# Tuning an antibody against ribosomal protein bL21

Let's begin with a glutamate. It sits on a strand in the middle of the site, between a lysine and an isoleucine, so an antibody arriving here meets charge and greasy surface side by side. It belongs to our target, large ribosomal subunit protein bL21 from Mycoplasma pneumoniae.

Here is the target: MHAIVVCGSKQYLVHENDTFFVEKLEAPVGKEIQLDKVLMLDEKIGAPYLEKARVVCVVEKHGLQRKVNVIKHISQKHHLKKYGHRQPYTKLKVVRFVHD

And here is our starting antibody Fv: VH: QVQLVESGGGVVRPGRSLRLSCAASGFTFSDYDMNWVRQAPGKGLEWVAYILAKVDLQYYRDSVKGRFTISRDDSKNTLYLQMNSLRTEDTAVYYCARVRLHDTKSPLLSKAIDVWGLGTTVTVSS VL: DIVMTQSPLSLSVTPGEPASISCRSSQSVTDSAGNSFLDWYLQKPGHSPQLLIYLASKRFSGVPDRFSGSGSGTEYTLKISRVEAEDVGVYYCMQNWQLPFTFGQGTKLEIK

Modelled complex:
Amino acid sequence: MHAIVVCGSKQYLVHENDTFFVEKLEAPVGKEIQLDKVLMLDEKIGAPYLEKARVVCVVEKHGLQRKVNVIKHISQKHHLKKYGHRQPYTKLKVVRFVHD
Amino acid sequence: QVQLVESGGGVVRPGRSLRLSCAASGFTFSDYDMNWVRQAPGKGLEWVAYILAKVDLQYYRDSVKGRFTISRDDSKNTLYLQMNSLRTEDTAVYYCARVRLHDTKSPLLSKAIDVWGLGTTVTVSS
Amino acid sequence: DIVMTQSPLSLSVTPGEPASISCRSSQSVTDSAGNSFLDWYLQKPGHSPQLLIYLASKRFSGVPDRFSGSGSGTEYTLKISRVEAEDVGVYYCMQNWQLPFTFGQGTKLEIK
């Protein structure tokens, strides 16, 4: 089984037991969550979502992505502003698909 | 109709092993996360181990890590607890415990225990 | 680990009178949407535990409406509006917010 699910601003193609990385969620490690914005489940297509479908995941870890340099133009100052940034993430594991 | 029945308890000396079994009936066992919970004589409830449905993930309380193994056989509707290197402080009634399926729109899932077995007694003494 | 602390540890109640049991957690067990991952269980003498309340305030199927739960964050209360003889036993709160799952010490309820 596989699904396309929306989490935050992004879509994810997932299969059973897949791990994938999303923007950090406010849930402790080991907690199960359900993602209810399911665009597709196997051959079934939502319009835009399958209203009775859920993707259940478990939180495996939270972390920070590798540091990247961010350059900002400050228009009123005519200067560049540089700073480092590490994007917070949550690692999820797909546990099951539910469709009522 | 929904039922959990534990077996495999007994009296053993420290350092020995026991394997507990929990036979499930009246529900689709493979859909449910499961726990073992224990209760020492005259004491409160203590969570021991948790196993997810559908995925190979298990969690243990620190005092049993490396000694106990929770497992399941969905084809036999059976939950197991392999207990190695038993200690006197492991003496308790052991309950098989089913996690209630989450039925609210909450994005985080509740893990309330809605079905408890009858318990099986493990006594570790010399 | 989240420590769950119950108060009182023992309670003697005249039949027909109300009872109140509190449970405090060492850290919040409530999510950002306001859902509290706190259960209440009753263990009657000689029996296995049974679920009374889940998600802090939701009554499990078949539980009499004299039982109610409330609270959020770190403080939770189980109330019995009129205690009956069948309510005798030990009451436990449990958090399932995060692993390891943890129980309070129990509150023994007796009839006076």

Numbering runs sequentially along each chain, without an antibody numbering scheme. Every structure and binding effect we discuss is computed, and none is measured in a laboratory.

Our glutamate is target Glu32. CDR-H3 makes backbone hydrogen bonds along its strand, CDR-H2 covers target Val58 and Val95, and the light chain meets target Pro28 and Lys31. Each step mutates the best design so far, which we'll call the working design, and is compared with it.

## 1. Two neighbors in CDR-H2

We start with heavy-chain Leu52→Ile/Lys54→Tyr. The leucine rests against target Glu32 and Val58, the lysine against target Val95.

The predicted effect is positive, and both mutations stay. The isoleucine spans target Val58 and Val95, while the tyrosine covers target Val95 and Arg96. A ring probably suits that valine and arginine better than another positive charge does, though we can't divide the credit.

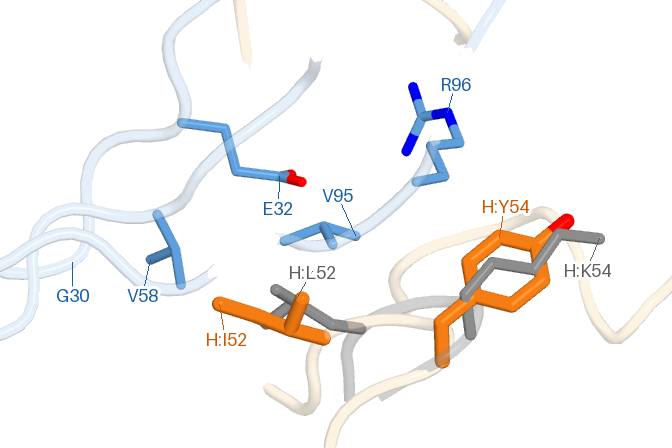
Heavy-chain Leu52→Ile/Lys54→Tyr, with old side chains in gray, new ones in orange, and target residues including Val58, Val95 and Arg96 in blue. In every panel, a dashed line is a polar contact in that particular model; a bond that most other predictions lack is treated as absent in the text.

## 2. An acid facing the glutamate

Now take heavy-chain Asp33→Asn/Gln58→Lys/Leu108→Met with light-chain Lys58→Asn. The aspartate sits near the like charge of target Glu32, and the leucine contacts target Ala27, Lys31 and Ile33. The other two have no steady partner.

This is computed to be strongly unfavorable, and we drop it. Yet heavy-chain Asn33 hydrogen-bonds to target Glu32, and the methionine reaches target Glu26. Heavy-chain Ile52 does lose target Val95, but the contacts hardly explain so large a setback.

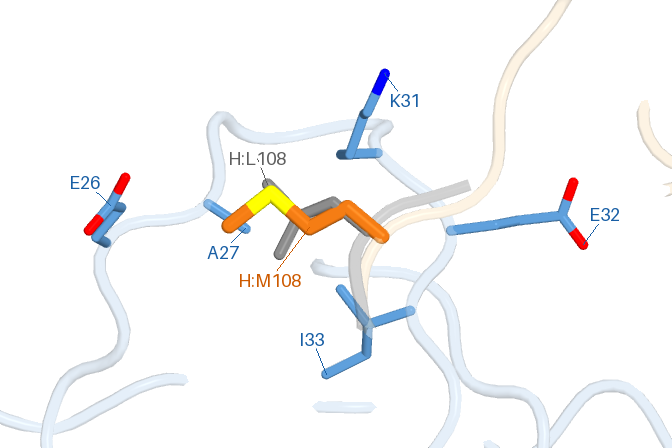
Heavy-chain Leu108→Met with target Glu26, Ala27, Lys31 and Ile33.

## 3. Two heavy-chain loops together

Next comes heavy-chain Ile52→Leu/Tyr54→Lys/Leu108→Met/Leu109→Ile. The first two residues cover target Val58, Val95 and Arg96. The leucines lie against target Ala27 and the stretch from Lys31 to Gln34.

The set is predicted to diminish binding and isn't kept. Heavy-chain Ile109 preserves the backbone bonds, but neither new CDR-H3 residue packs against target Ile33, and the lysine only grazes target Asn17. Thinner packing in both loops may be the cost.

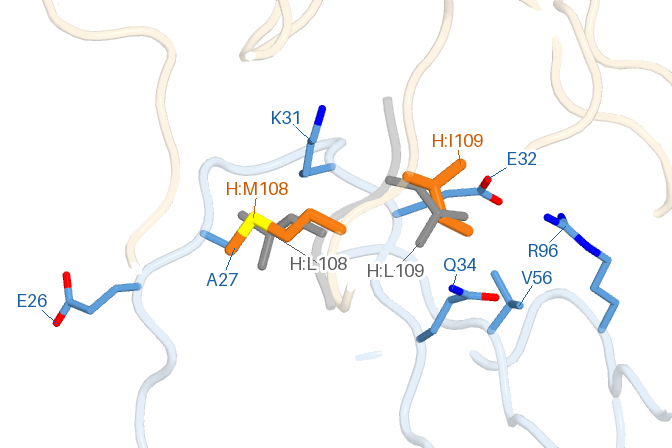
Heavy-chain Leu108→Met/Leu109→Ile with target Ala27, Lys31, Glu32, Gln34 and Val56.

## 4. Around the salt bridge

Consider heavy-chain Leu57→Pro/Thr104→Ser/Leu108→Ile/Lys111→Thr. In order, the old residues brush target Val58, Glu60 and Lys93; make a backbone hydrogen bond to target Gln34; contact target Ala27, Lys31 and Ile33; and form a salt bridge with target Glu32.

The predicted effect is sharply negative, so we move on without them. The antibody can no longer be placed reliably. Proline might distort CDR-H2, but any of the four could contribute.

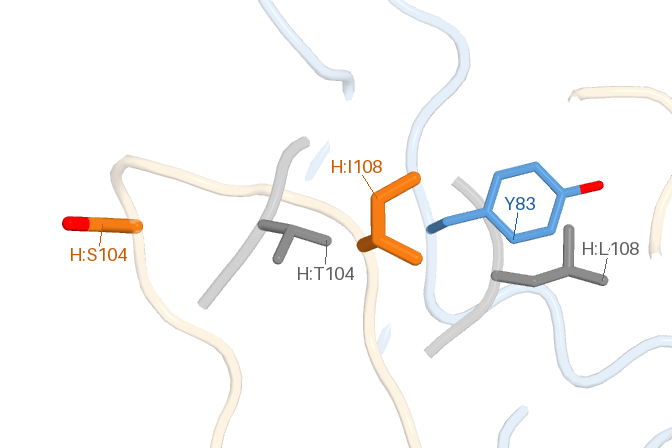
Heavy-chain Thr104→Ser/Leu108→Ile with target Tyr83, the old binder overlaid on the new pose.

## 5. Along the strand

What about heavy-chain Pro107→Thr/Leu109→Lys? The proline pairs backbone to backbone with target Gln34. The leucine does so with target Glu32, bonds to Lys31, and lies along Glu32 through Gln34.

This pair is predicted to diminish binding greatly, and it is discarded. No trustworthy pose emerges. Plausibly, the pairing depends on proline's stiffness, a nonpolar side chain over the strand, or both.

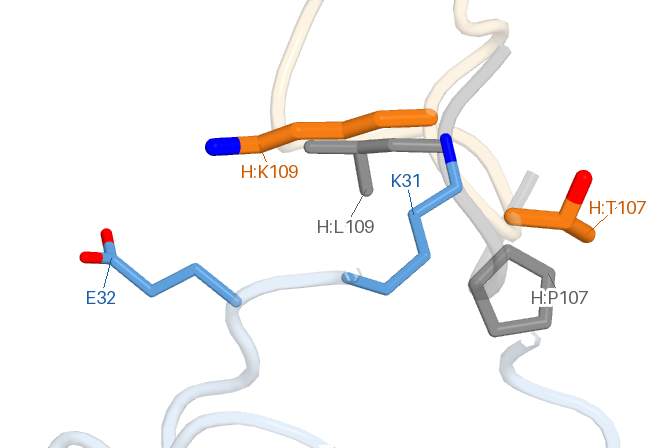
Heavy-chain Pro107→Thr/Leu109→Lys with target Lys31 and Glu32, the old binder overlaid on the new pose.

## 6. Redistributing bulk

Here we have heavy-chain Val55→Leu/His102→Ser/Leu108→Trp and light-chain Trp97→Ile. On the target, the valine meets Lys93 and Val95, the histidine skims Gln34, the leucine contacts Ala27, Lys31 and Ile33, and the tryptophan rests on Pro28.

The combination is computed to be highly unfavorable and goes no further. With the pose uncertain, we can only suspect crowding by the larger residues or lost cover over target Pro28.

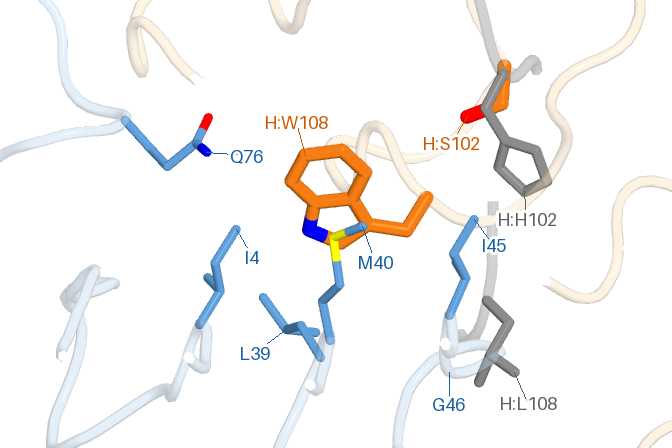
Heavy-chain His102→Ser/Leu108→Trp with target Ile4, Leu39, Met40 and Ile45, the old binder overlaid on the new pose.

## 7. Rings out, a ring in

Now try heavy-chain Tyr50→Ser/Val55→Trp/Pro107→Leu with light-chain Trp97→Ile. The tyrosine lightly touches target Gly30 and Glu32. The valine still meets target Lys93 and Val95, the proline target Gln34, and the tryptophan target Pro28.

The predicted effect is strongly negative, and the working design stands. Again we have no dependable pose. Three of these positions also changed in step 5 or 6, which suggests sensitivity without isolating a cause.

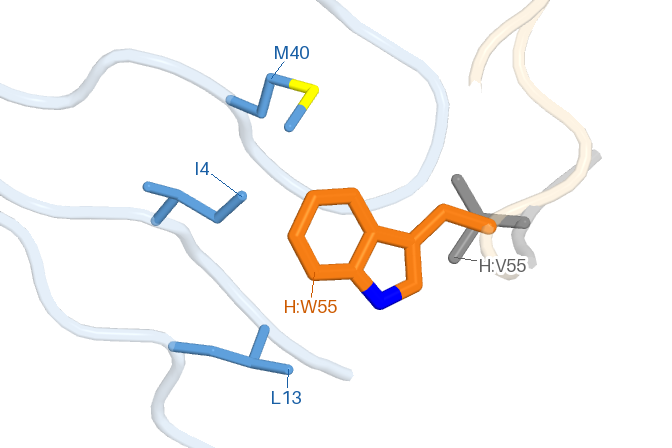
Heavy-chain Val55→Trp with target Ile4, Leu13 and Met40, the old binder overlaid on the new pose.

## 8. Both ends of CDR-H3

This step combines heavy-chain Arg100→Lys/Leu108→Met/Lys111→Ser with light-chain Lys58→Asn. The leucine contacts target Ala27, Lys31 and Ile33, and heavy-chain Lys111 makes the salt bridge to target Glu32. The others make no lasting contact.

Together they are predicted to boost binding, and all four enter the working design. The methionine lies against target Glu26 and Ala27, and light-chain Ser32 gains hydrogen bonds to that same Glu26. Heavy-chain Ser111 merely brushes target Lys31, so the salt bridge appears dispensable here. Engaging target Glu26 may help, but methionine is no guarantee: steps 2 and 3 contain it too.

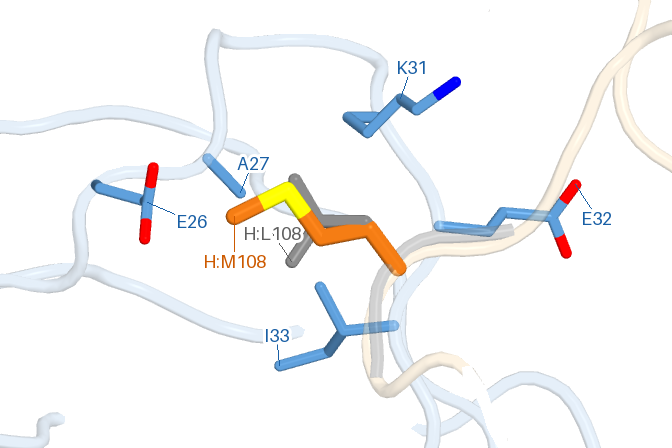
Heavy-chain Leu108→Met with target Glu26, Ala27, Lys31 and Glu32.

## 9. Beside a target glycine

Next is heavy-chain Asp33→Asn/Tyr50→Lys/Ala53→Met/Tyr59→Ser. The aspartate lies near target Glu32, to which heavy-chain Tyr50 now hydrogen-bonds. The alanine grazes target Val95, and heavy-chain Tyr59 covers target Gly30.

The predicted effect is about neutral, and nothing carries forward. The asparagine bonds to target Glu32, the lysine bonds to the backbone of target Gly30, and the methionine reaches target Arg96. These gains may simply offset the lost tyrosine contacts.

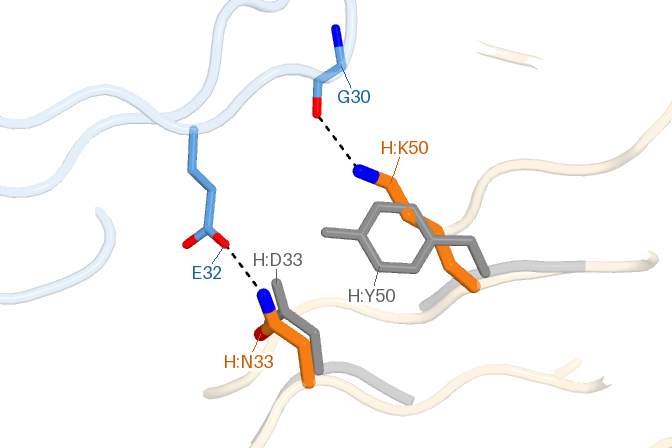
Heavy-chain Asp33→Asn/Tyr50→Lys with target Gly30 and Glu32.

## 10. Relocating aromatics

Take heavy-chain Tyr50→Leu/Thr104→His/Met108→Phe with light-chain Leu99→Tyr. On the target, the tyrosine bonds to Glu32, the threonine's backbone bonds to Gln34, the methionine meets Glu26 and Ala27, and the leucine skims Val29 and Gly30.

Predicted binding is essentially unchanged, so we keep the working design. The histidine retains the backbone bond, the phenylalanine covers target Ala27, Lys31 and Ile33, and the new tyrosine covers target Gly30. However, hydrogen bonds to target Glu26, Lys31 and Glu32 are lost. It looks like an even trade of polar contacts for packing.

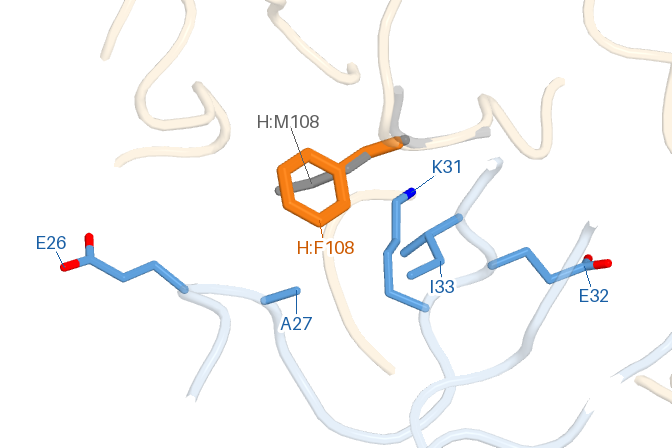
Heavy-chain Met108→Phe with target Glu26, Ala27, Lys31 and Ile33.

## 11. An aspartate in CDR-H3

Here is a single mutation, heavy-chain Asp103→Pro. The aspartate has no steady hold on the target.

It is computed to be slightly favorable, and we keep it. The proline only grazes target Gln34. Heavy-chain Leu101 now packs against target Glu32, while heavy-chain Thr104 and Ser106 lose their backbone bonds to target Gln34. Proline may settle the loop into a useful shape, or shedding a negative charge may help near this acidic site.

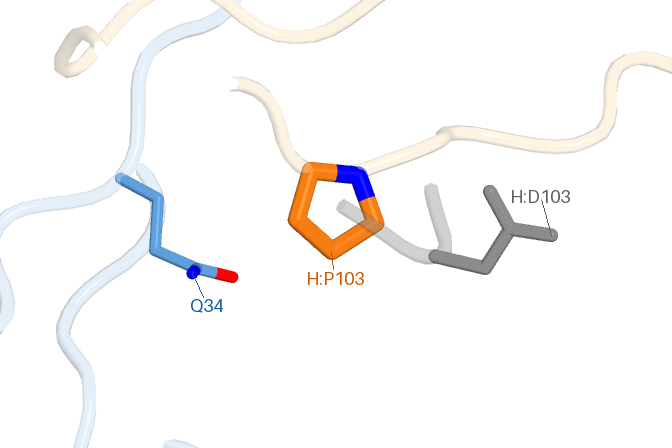
Heavy-chain Asp103→Pro with target Gln34, the old binder overlaid on the new pose.

## 12. Lysines near glutamates

Now consider heavy-chain Asp33→Asn/Leu57→Lys with light-chain Ser32→Lys/Trp97→Leu. On the target, the aspartate faces Glu32, the leucine brushes Val58, Glu60 and Lys93, the serine bonds to Glu26, and the tryptophan covers Glu26 and Pro28.

The predicted effect is negative, and we set these aside. Heavy-chain Lys57 does form a salt bridge with target Glu60, and the asparagine bonds to target Glu32. But heavy-chain Tyr50, Ile52 and Leu101 all let go of that Glu32, and target Glu26 loses the serine's side-chain bond and the tryptophan. Those losses probably outweigh the gains.

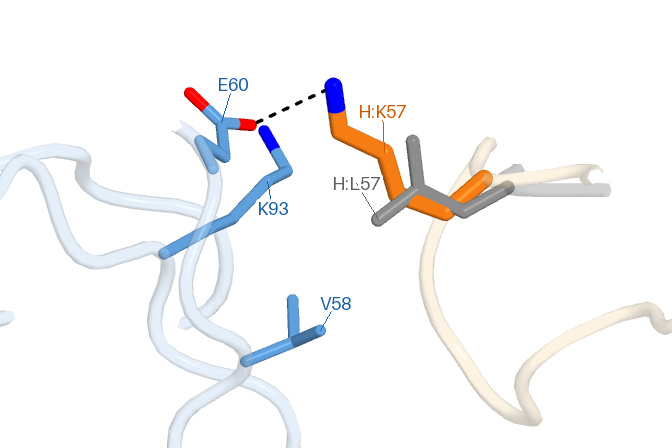
Heavy-chain Leu57→Lys with target Val58, Glu60 and Lys93.

## 13. Revisiting starting residues

Heavy-chain Ile52→Leu/Tyr54→Lys/Met108→Leu/Ser111→Lys restores four original residues. The outgoing CDR-H2 pair covers target Glu32, Val58, Val95 and Arg96. The methionine meets target Glu26 and Ala27, and the serine skims target Lys31.

Going back is predicted to diminish binding, so the working design holds. The salt bridge to target Glu32 returns, but packing against target Arg96 disappears, as do the bonds from light-chain Ser32 to target Glu26 and heavy-chain Tyr50 to target Glu32. Together, those contacts seem worth more than the bridge.

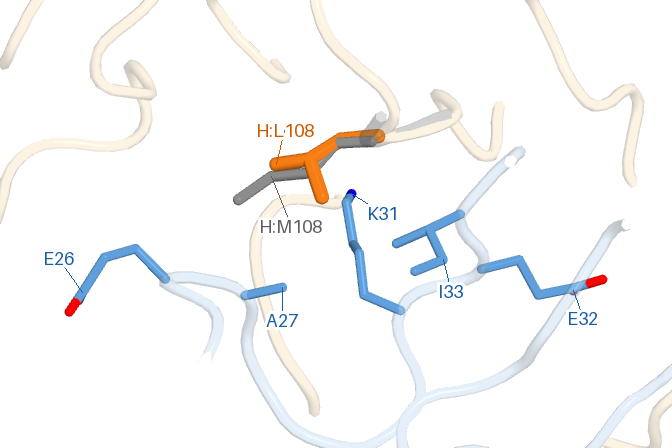
Heavy-chain Met108→Leu with target Glu26, Ala27 and Lys31.

## 14. An aspartate in CDR-L1

What would you expect from light-chain Asp31→Thr? The aspartate sits close to another negative charge, target Glu26.

This mutation is computed to be severely unfavorable and is rejected. The antibody has no reliable placement afterward. The contacts don't explain why, though the aspartate may help shape the loop carrying light-chain Ser32.

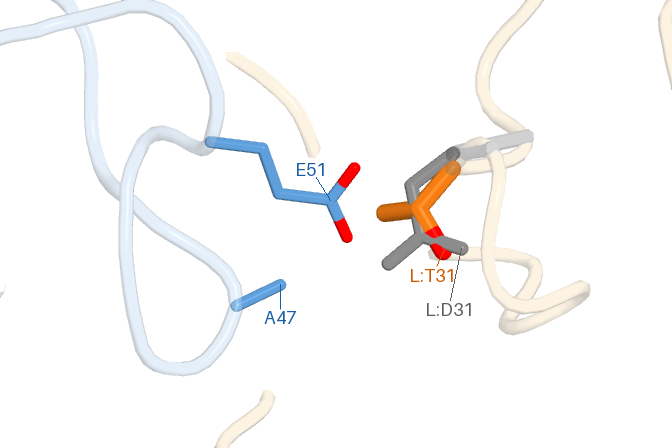
Light-chain Asp31→Thr with target Ala47 and Glu51, the old binder overlaid on the new pose.

## 15. An amide and an isomer

We turn to heavy-chain Asp33→Asn/Leu57→Ile. The aspartate neighbors target Glu32, and the leucine lightly touches target Val58, Glu60 and Lys93.

The computed effect is negligible, and neither mutation is adopted. The asparagine bonds to target Glu32 and the new isoleucine leans on target Lys93, but heavy-chain Ile52 loses target Glu32. Gains and losses apparently cancel.

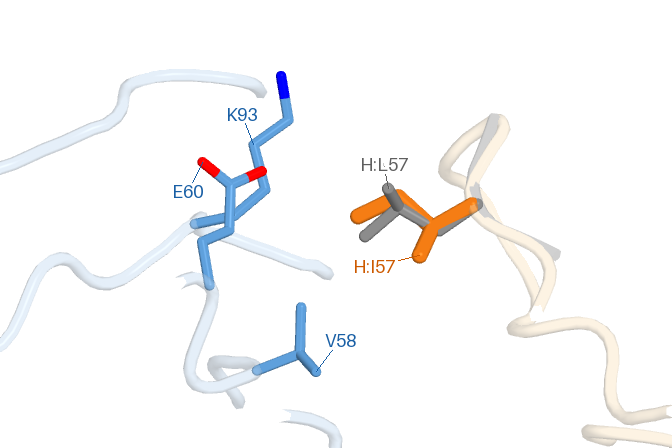
Heavy-chain Leu57→Ile with target Val58, Glu60 and Lys93.

## What this target asks of a binder

Our best design comes from step 11. It carries heavy-chain Leu52→Ile/Lys54→Tyr/Arg100→Lys/Asp103→Pro/Leu108→Met/Lys111→Ser and light-chain Lys58→Asn. It is computed to be far more favorable than the start, with a confidently modelled interface.

Here is its sequence: VH: QVQLVESGGGVVRPGRSLRLSCAASGFTFSDYDMNWVRQAPGKGLEWVAYIIAYVDLQYYRDSVKGRFTISRDDSKNTLYLQMNSLRTEDTAVYYCARVKLHPTKSPMLSSAIDVWGLGTTVTVSS VL: DIVMTQSPLSLSVTPGEPASISCRSSQSVTDSAGNSFLDWYLQKPGHSPQLLIYLASNRFSGVPDRFSGSGSGTEYTLKISRVEAEDVGVYYCMQNWQLPFTFGQGTKLEIK

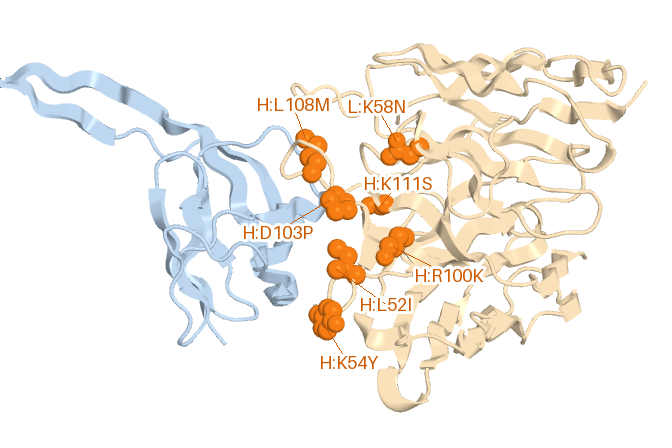
The whole final complex, with the target in pale blue, the binder in pale orange, and side chains that differ from the start as orange spheres.

So what should you take away? The predictions favor backbone pairing with target Glu32 and Gln34, supplied by a rigid heavy-chain Pro107 and a nonpolar heavy-chain Leu109, with slight help from heavy-chain Pro103. Over target Val58, Lys93, Val95 and Arg96, they favor branched and aromatic side chains: heavy-chain Ile52, Tyr54 and Val55.

Around target Glu26 through Pro28, they favor a flexible heavy-chain Met108, the hydroxyl of light-chain Ser32 and the broad ring of light-chain Trp97. Phenylalanine can replace that methionine in one combination. Most of these preferences come from grouped mutations, so hold them loosely.

The predictions argue against disturbing the strand-pairing residues, shrinking that tryptophan, or designing by charge alone. Target Glu32 is accommodated by nonpolar packing and a hydrogen bond from heavy-chain Tyr50, without a salt bridge. No step that neutralizes heavy-chain Asp33 improves the design, and light-chain Asp31, despite its acidic neighbor, is predicted to be well worth keeping.